# Reading a nanobody interface on ribosomal protein uL22

An arginine stands out from one helix of the target, with acidic residues on the turns before it and a loop lying alongside. The target is uL22, a large ribosomal subunit protein from an unclassified Elusimicrobiota bacterium, and the binder is a nanobody. Every structure and outcome here is a computed prediction, with no laboratory measurement behind it.

Target sequence: MEAICKLRYQRYGRRKVGQLLDQIRGKSLFQAEQILANIPMKATELVNDAVRSAGANLSVKLGKKLDLKTVWVTTAYADQGPMKMLRRVQPGPQGRAMPFKRKMCHITVAVSDIKGGAGK

Starting nanobody: QVQLVESGGALVQPGGSLRLSCAASGRGFSTYEMRWYRQAPGKEREWVAYISSSGGRTLYEDSVKGRFTISRDDARNTVYLQMNSLKPEDTAVYYCAAVRYEGVYLEVYWGQGTQVTVSS

Modelled complex:
């Protein structure tokens, strides 16, 4: 049985979130929690929330509480979200707007009670 | 252990607002993450919203982001879901859930649900 959590439009850079997801991919939820507890980044809170949400969704599907040592992260990745261009008008000789970008990512976490997942 | 009772479900018109409540009885409400789920006829139960045990973090499923707000009142042992700009697609039985790590287990407790119907 597998469950997924997708969080879109998160105001975090894909690279930082991806690095965290790389460290927990293939781990049990127990191991993933320990790994993330030792990484005091702001993005770590987002990844924790996604993993816990996927776990809660799996518990719903199974109709029982989960043993974190027998549930594994089978999918964990981040996609580049759309970058929003913001124009800032500065007073100056040219009067030109200077665009800047705001980083966003989409995070996907799937967990399963079958190590390696079902049918991959 | 905690027991949960949802209330506030009703028939509302599209564009309307509704506030759901989830009252908890038992011990340790402040140690639980609280979540809302919903189940439309013929569909699987899906996650809607999350609030951390401290109340400092919230997450929403994309289709409700900006329209729904989760909050908690630990003094009253109650979690709320404020639903604005309701759409027919929001029609479902809404469930609250209390989630906590207990040793190596992820525990989930469910309420009985409250019906929300959005139709003209």
């Amino acid at each position: 049985m597998e469950a997924i959590c997708k969080l879109r439009y998160q105001r975090y850079g894909r690279r930082k979130v991806g690095q965290l997801l790389d460290q927990i991919r293939g781990k049990s939820l127990f191991q993933a929690e320990q790994i993330l507890a030792n990484i005091p980044m702001k993005a770590t809170e987002l990844v924790n929330d996604a993993v816990r949400s996927a776990g809660a969704n799996l518990s719903v599907k199974l109709g029982k509480k989960l043993d974190l040592k027998t549930v594994w992260v089978t999918t964990a990745y981040a996609d580049q979200g759309p970058m929003k261009m913001l124009r800032r008008v500065q007073p100056g000789p040219q009067g030109r707007a200077m665009p800047f970008k705001r980083k966003m990512c989409h995070i996907t976490v799937a967990v399963s009670d079958i190590k390696g997942g079902a049918g991959k | 252990q905690v027991q949960l009772v949802e209330s506030g479900g009703a028939l509302v018109q599209p564009g309307g607002s509704l506030r759901l409540s989830c009252a908890a009885s038992g011990r340790g409400f402040s140690t639980y993450e609280m979540r809302w789920y919903r189940q439309a006829p013929g569909k699987e139960r899906e996650w809607v919203a999350y609030i951390s045990s401290s109340g400092g973090r919230t997450l929403y499923e994309d289709s409700v982001k900006g329209r729904f707000t989760i909050s908690r009142d630990d003094a009253r042992n109650t979690v709320y879901l404020q639903m604005n700009s309701l759409k027919p697609e929001d029609t479902a039985v809404y469930y609250c859930a209390a989630v906590r790590y207990e040793g190596v287990y992820l525990e989930v407790y469910w309420g009985q649900g409250t019906q929300v119907t959005v139709s003209s």

Numbering runs sequentially along each chain, without an antibody scheme. At the start, that arginine, Arg52, forms a salt bridge with binder Glu33. CDR2 meets target Glu45 and Asp49, while CDR3 runs along the target's Lys65 to Leu68 loop. Each trial modifies the best design so far, called the parent sequence.

## Trial 1

Aspartate in place of Thr31, in CDR1, leaves predicted affinity about level. Neither side chain holds a steady contact with the target, and although binder Leu106 loses its packing against target Leu66, the cost appears negligible. Thr31 stays.

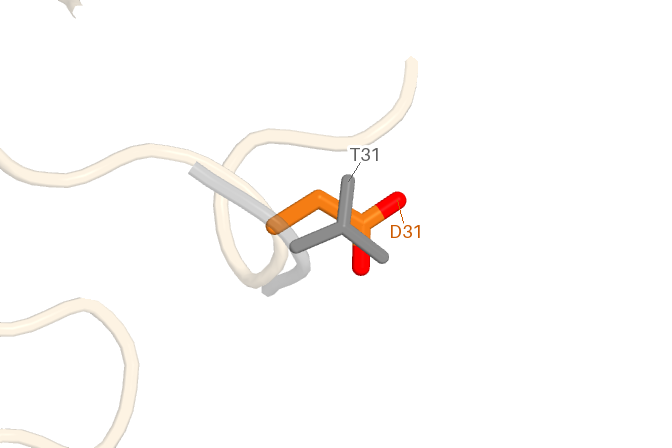
Aspartate (orange) in place of Thr31 (gray), with no target residue (blue in other close-ups) near enough to draw. Each close-up shows one of several predicted models, with close polar atoms joined by dashes; the text counts only contacts that most of the models share.

## Trial 2

The variant with tyrosine in place of Arg57 and phenylalanine in place of Tyr101 is predicted to bind far worse. In the parent sequence, CDR2's Arg57 pairs with target Asp49, and CDR3's Tyr101 rests against target Glu33, Arg52 and Leu68. The variant cannot be placed reliably on the target, so contacts cannot apportion the blame. Both changes are dropped.

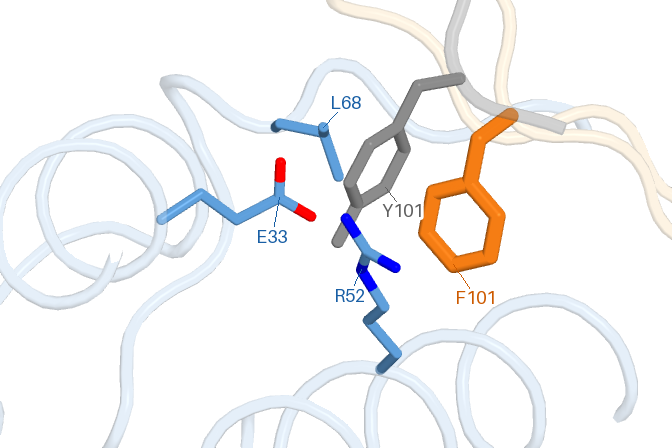
Phenylalanine in place of Tyr101, with target Glu33, Arg52 and Leu68.

## Trial 3

Phenylalanine in place of Arg57 is probably neutral for modelled binding. The salt bridge to target Asp49 disappears, but the ring lies against Glu45 and Leu46, and this packing may compensate. The parent sequence keeps arginine.

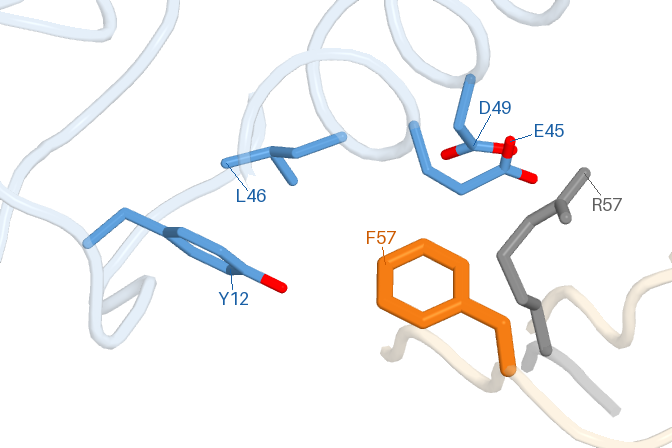
Phenylalanine in place of Arg57, with target Tyr12, Glu45, Leu46 and Asp49.

## Trial 4

Introduced into CDR3, serine in place of Tyr105 produces a predicted gain in binding. The tyrosine leans on target Lys65 and Asp67, whereas serine only grazes Leu66 and Leu68. Binder Glu107 now reaches target Lys65, so removing the bulky ring may let the two loops settle together. Ser105 is carried forward.

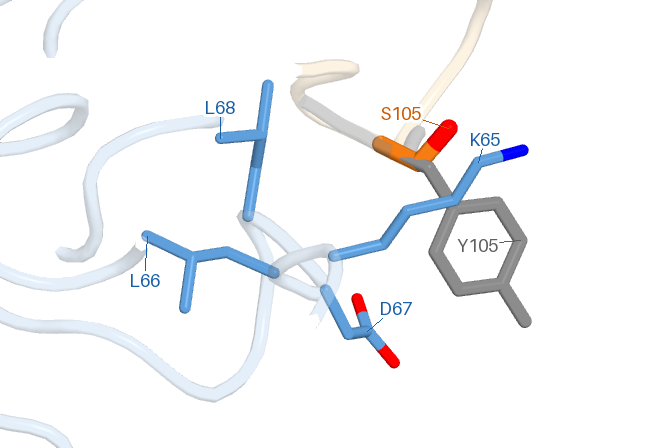
Serine in place of Tyr105, beside target Lys65 through Leu68.

## Trial 5

Applied together, glutamine in place of Tyr101 and aspartate in place of Glu107 favor binding in the prediction. Glutamine preserves the contact with target Leu68 and adds hydrogen bonds to target Glu33 and Arg52. An amide both donates and accepts, which suits a spot between an acid and a base. Asp107 still meets target Lys65, and binder Glu33 and Leu106 gain packing against Arg52. Neither change is tested alone, and both enter the parent sequence.

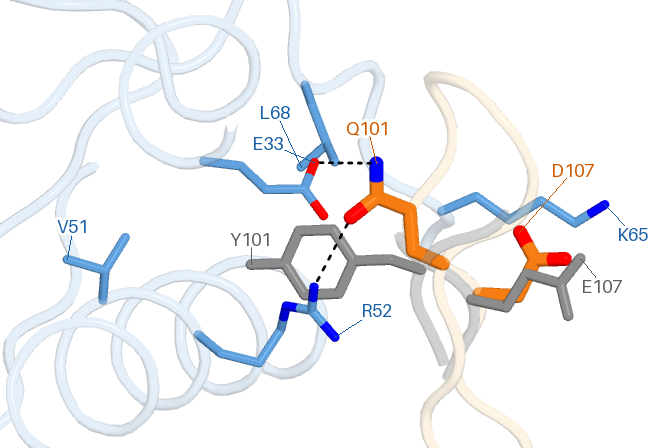
Glutamine in place of Tyr101 and aspartate in place of Glu107, with target Glu33, Arg52, Lys65 and Leu68.

## Trial 6

Isoleucine in place of Val99, in CDR3, lowers predicted affinity. A glancing contact with target Ala56 becomes real packing, and binder Asp107 gains a salt bridge to target Lys65. These added contacts do not explain the loss. Val99 stays.

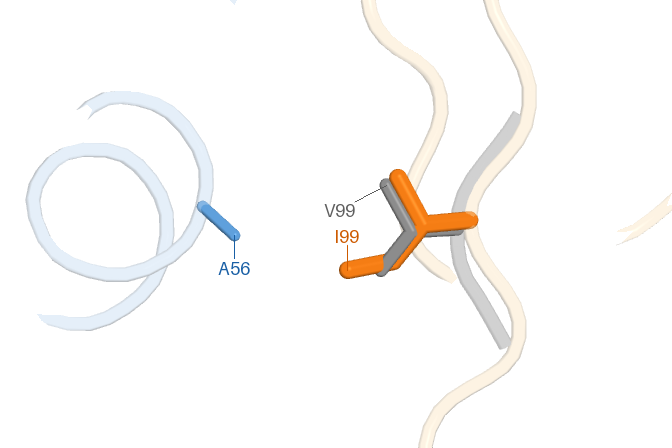
Isoleucine in place of Val99, beside target Ala56.

## Trial 7

With serine in place of Glu33 and asparagine in place of Tyr50, the modelled nanobody looks like a far worse binder. Serine gives up CDR1's salt bridge to target Arg52. Asparagine loses CDR2's hydrogen bond and packing with target Asp49, merely brushing Ser53. Both replacements are probably too short to hold the helix, though their effects cannot be separated. Neither is kept.

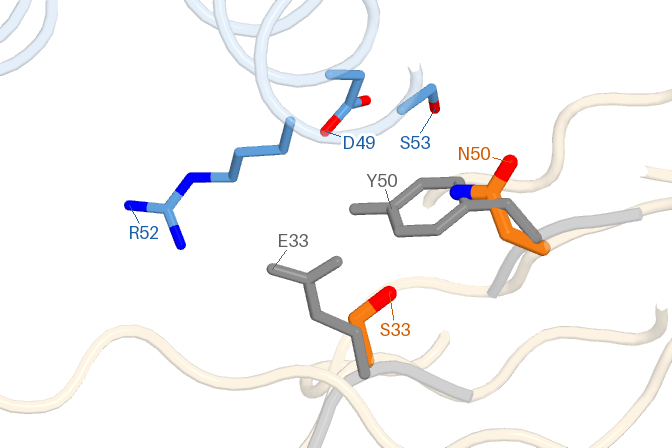
Serine in place of Glu33 and asparagine in place of Tyr50, with target Asp49, Arg52 and Ser53.

## Trial 8

Tyrosine in place of Glu33 with phenylalanine in place of Tyr50 is expected to make a much weaker binder. No dependable pose emerges. Chemically, the pair removes the charge facing target Arg52 and the hydroxyl available to target Asp49, which suggests that bulk cannot replace those polar groups. The parent sequence stands.

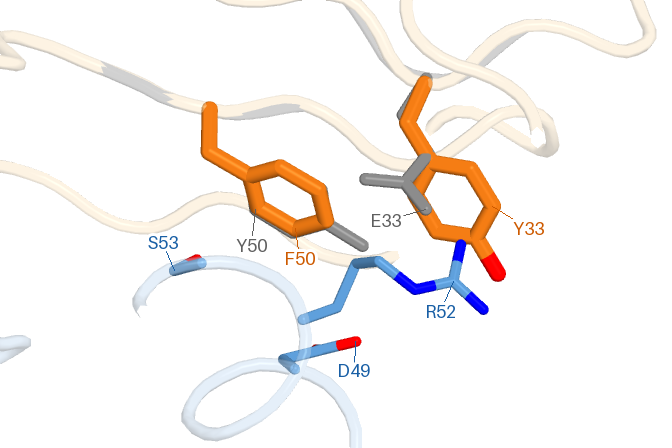
Tyrosine in place of Glu33 and phenylalanine in place of Tyr50, laid onto the earlier pose with target Asp49, Arg52 and Ser53.

## Trial 9

Phenylalanine in place of Arg57 and serine in place of Asp107 produce a large loss in computed binding. The ring touches target Leu46 and Asp49 but offers no countercharge, and binder Glu33 now sits close to the like-charged Asp49. Serine scarcely reaches target Lys65. Because phenylalanine alone is neutral in trial 3, the loss may reflect Ser107, the combination or the altered parent sequence. Both changes are discarded.

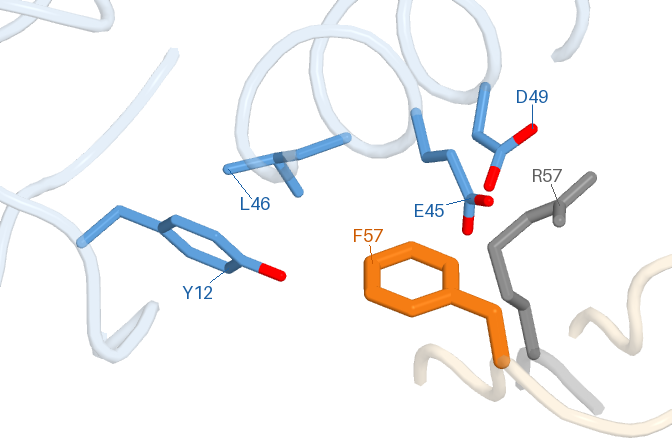
Phenylalanine in place of Arg57, among target Tyr12, Glu45, Leu46 and Asp49.

## Trial 10

Histidine in place of Arg57 and tryptophan in place of Gln101 strongly disfavor predicted binding. Histidine reduces the salt bridge with target Asp49 to a hydrogen bond. Tryptophan covers target Glu33, Arg52 and Leu68 without glutamine's hydrogen bonds, while binder Glu33 and Leu106 lose their packing against Arg52. Either change could be costly, and neither is retained.

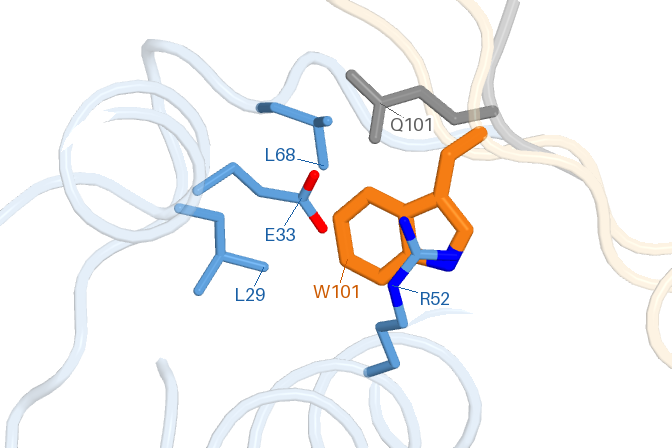
Tryptophan in place of Gln101, with target Leu29, Glu33, Arg52 and Leu68.

## Trial 11

Serine in place of Arg35, in CDR1, brings a drop in predicted affinity. The arginine hydrogen-bonds to target Ser53 and lies across Ser53 and Ala56, whereas serine makes no lasting contact. Reaching such small helix residues probably takes a long side chain. Arg35 stays.

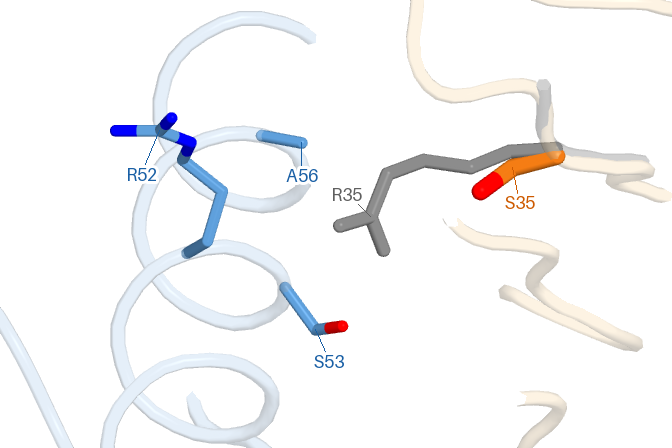
Serine in place of Arg35, with target Arg52, Ser53 and Ala56.

## Trial 12

The variant with aspartate in place of Gly56 and alanine in place of Val104 is predicted to bind better than the parent sequence. Position 56, in CDR2, has no stable target contact before or after. Like valine, Ala104 nestles against target Phe30 and Lys69 and makes a backbone hydrogen bond with Leu68. The contacts leave the gain unexplained, and both changes go forward.

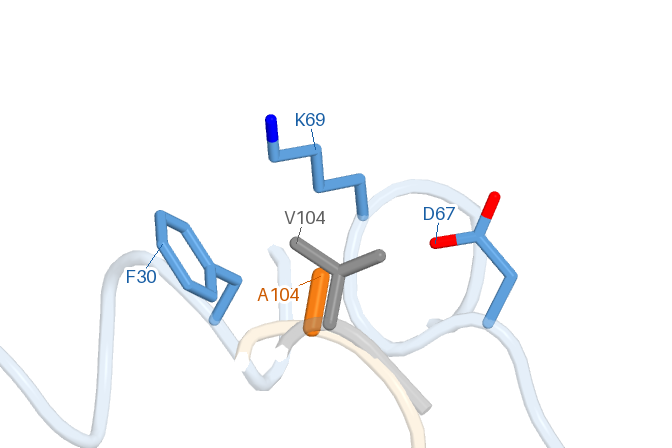
Alanine in place of Val104, with target Phe30, Asp67 and Lys69.

## Trial 13

Leucine in place of Arg57 with threonine in place of Leu106 is expected to bind far more weakly. In the parent sequence, Arg57 now forms salt bridges with both target Glu45 and Asp49, while Leu106 sits among target Arg52, Gly55, Leu66 and Leu68. With both replaced, the pose shifts: Leu57 meets target Leu62, and Thr106 skims target Thr70 and Asp113. Two anchors seem to be lost at once, and the variant is set aside.

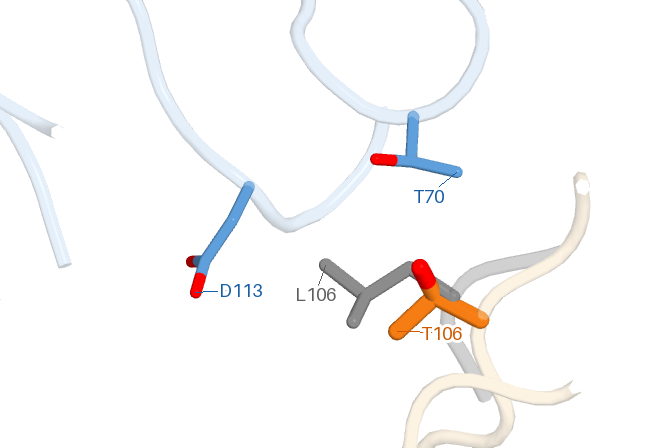
Threonine in place of Leu106, with the old binder laid onto the new pose near target Thr70 and Asp113.

## Trial 14

Tyrosines in place of Leu106 and Asp107 produce a loss in modelled binding. They preserve the old contacts and add hydrogen bonds to target Arg52 and Lys65, respectively. However, binder Glu33 loses its packing against Arg52, hinting that the added bulk disturbs the fit around that arginine. Neither tyrosine is kept.

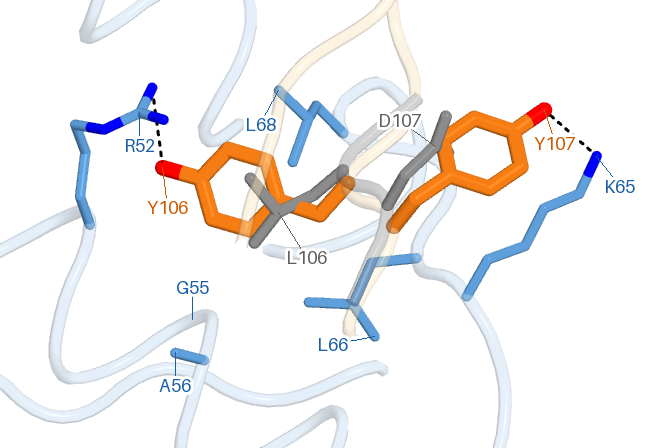
Tyrosines in place of Leu106 and Asp107, with target Arg52, Gly55, Lys65, Leu66 and Leu68.

## Trial 15

Valine in place of Tyr50 and glycine in place of Gln101 heavily disfavor computed binding. Valine no longer reaches target Asp49, and glycine has no side chain to hydrogen-bond with target Arg52. The salt bridge from binder Glu33 to Arg52 also goes, suggesting that these polar contacts support one another. The parent sequence is unchanged.

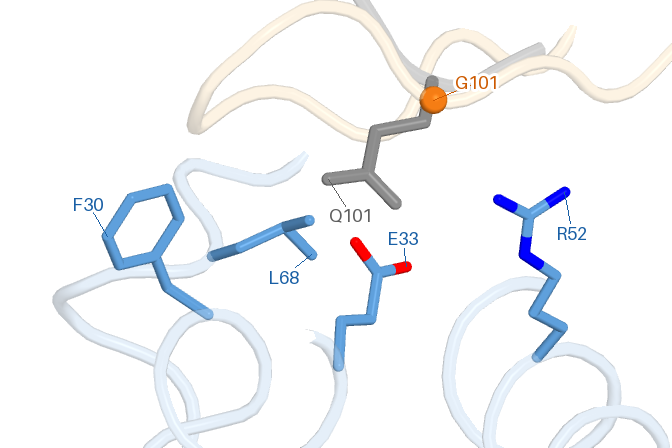
Glycine in place of Gln101, with target Phe30, Glu33, Arg52 and Leu68.

## Trial 16

Histidine in place of Arg57, on its own, sharply lowers predicted affinity. Shorter and mostly uncharged, it hydrogen-bonds to target Glu45 but forfeits the salt bridges to Glu45 and Asp49. It also lacks the Leu46 packing that may compensate for phenylalanine in trial 3, where there is less charge pairing to lose. Arg57 stays.

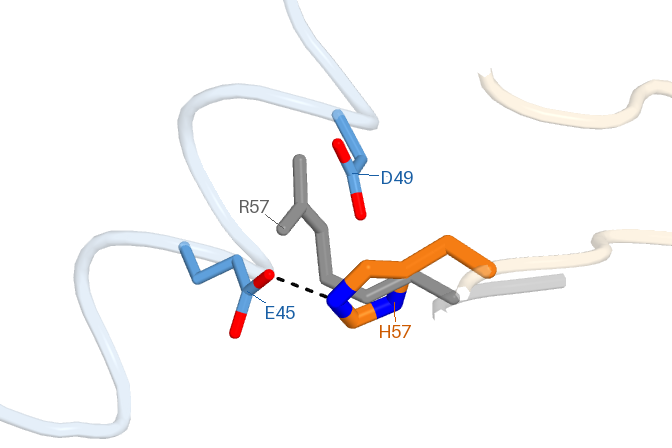
Histidine in place of Arg57, with target Glu45 and Asp49.

## Trial 17

With tyrosine in place of Leu106 alone, the modelled variant looks like a far worse binder. The ring has leucine's target neighbors and keeps the backbone bond to Leu66, yet binder Glu33 again loses packing against target Arg52. Crowding is a plausible cause, and the milder loss in trial 14 suggests that Tyr107 partly offsets it there. Leu106 stays.

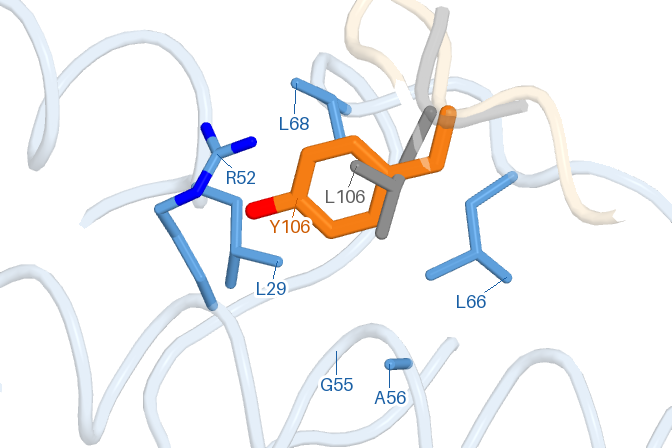
Tyrosine in place of Leu106, with target Leu29, Arg52, Gly55, Ala56, Leu66 and Leu68.

## Trial 18

Lysine in place of Arg57 with threonine in place of Gln101 is expected to give much poorer binding. Lysine pairs with target Glu45 but misses Asp49, and threonine hydrogen-bonds to target Arg52 but loses Leu68. Packing also lapses between binder Tyr37 and target Val60, and between binder Leu59 and target Leu7. Each substitute seems to do only part of the original job, and neither is adopted.

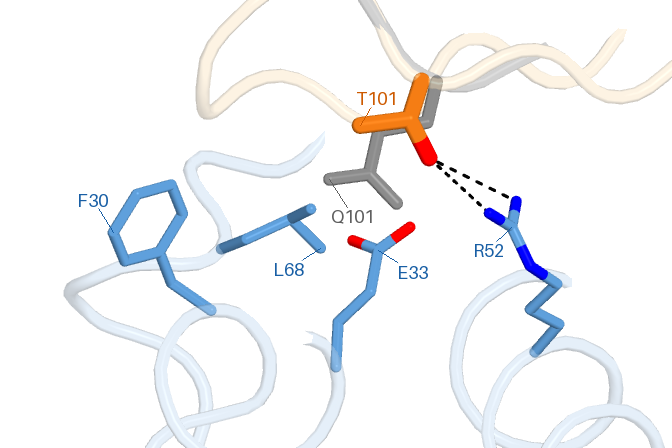
Threonine in place of Gln101, with target Phe30, Glu33, Arg52 and Leu68.

## What this target wants from a binder

The best design of the series comes from trial 12 and carries Asp56, Gln101, Ala104, Ser105 and Asp107. It is predicted to bind far better than the start, with moderate confidence in the interface.

Final sequence: QVQLVESGGALVQPGGSLRLSCAASGRGFSTYEMRWYRQAPGKEREWVAYISSSGDRTLYEDSVKGRFTISRDDARNTVYLQMNSLKPEDTAVYYCAAVRQEGASLDVYWGQGTQVTVSS

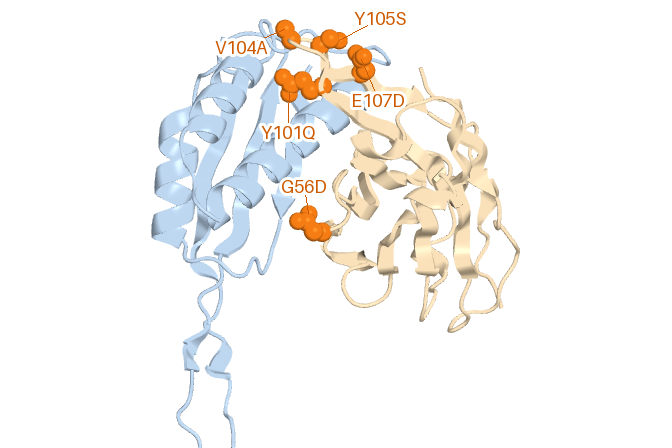
The final complex, with the target pale blue, the binder pale orange and side chains that differ from the start as orange spheres.

The predictions favor surrounding target Arg52 with an acid at binder position 33, a glutamine amide at 101 and a leucine at 106. Along the same helix, they favor binder Arg57 spanning target Glu45 and Asp49, binder Tyr50 hydrogen-bonding to Asp49, and the long binder Arg35 reaching target Ser53. Single changes support the choices at 35, 57 and 106, while the evidence for 33, 50 and 101 comes from pairs.

Against the target loop, the favored CDR3 bonds through its backbone at 104 and 106, with a small serine between them. Framework Tyr37, Arg45 and Trp110 gather around target Val60, though no trial varies them.

The predictions argue against stripping away the binder's polar contacts with the helix, and against extra bulk at 99 or 106, even when the larger side chain keeps or adds contacts.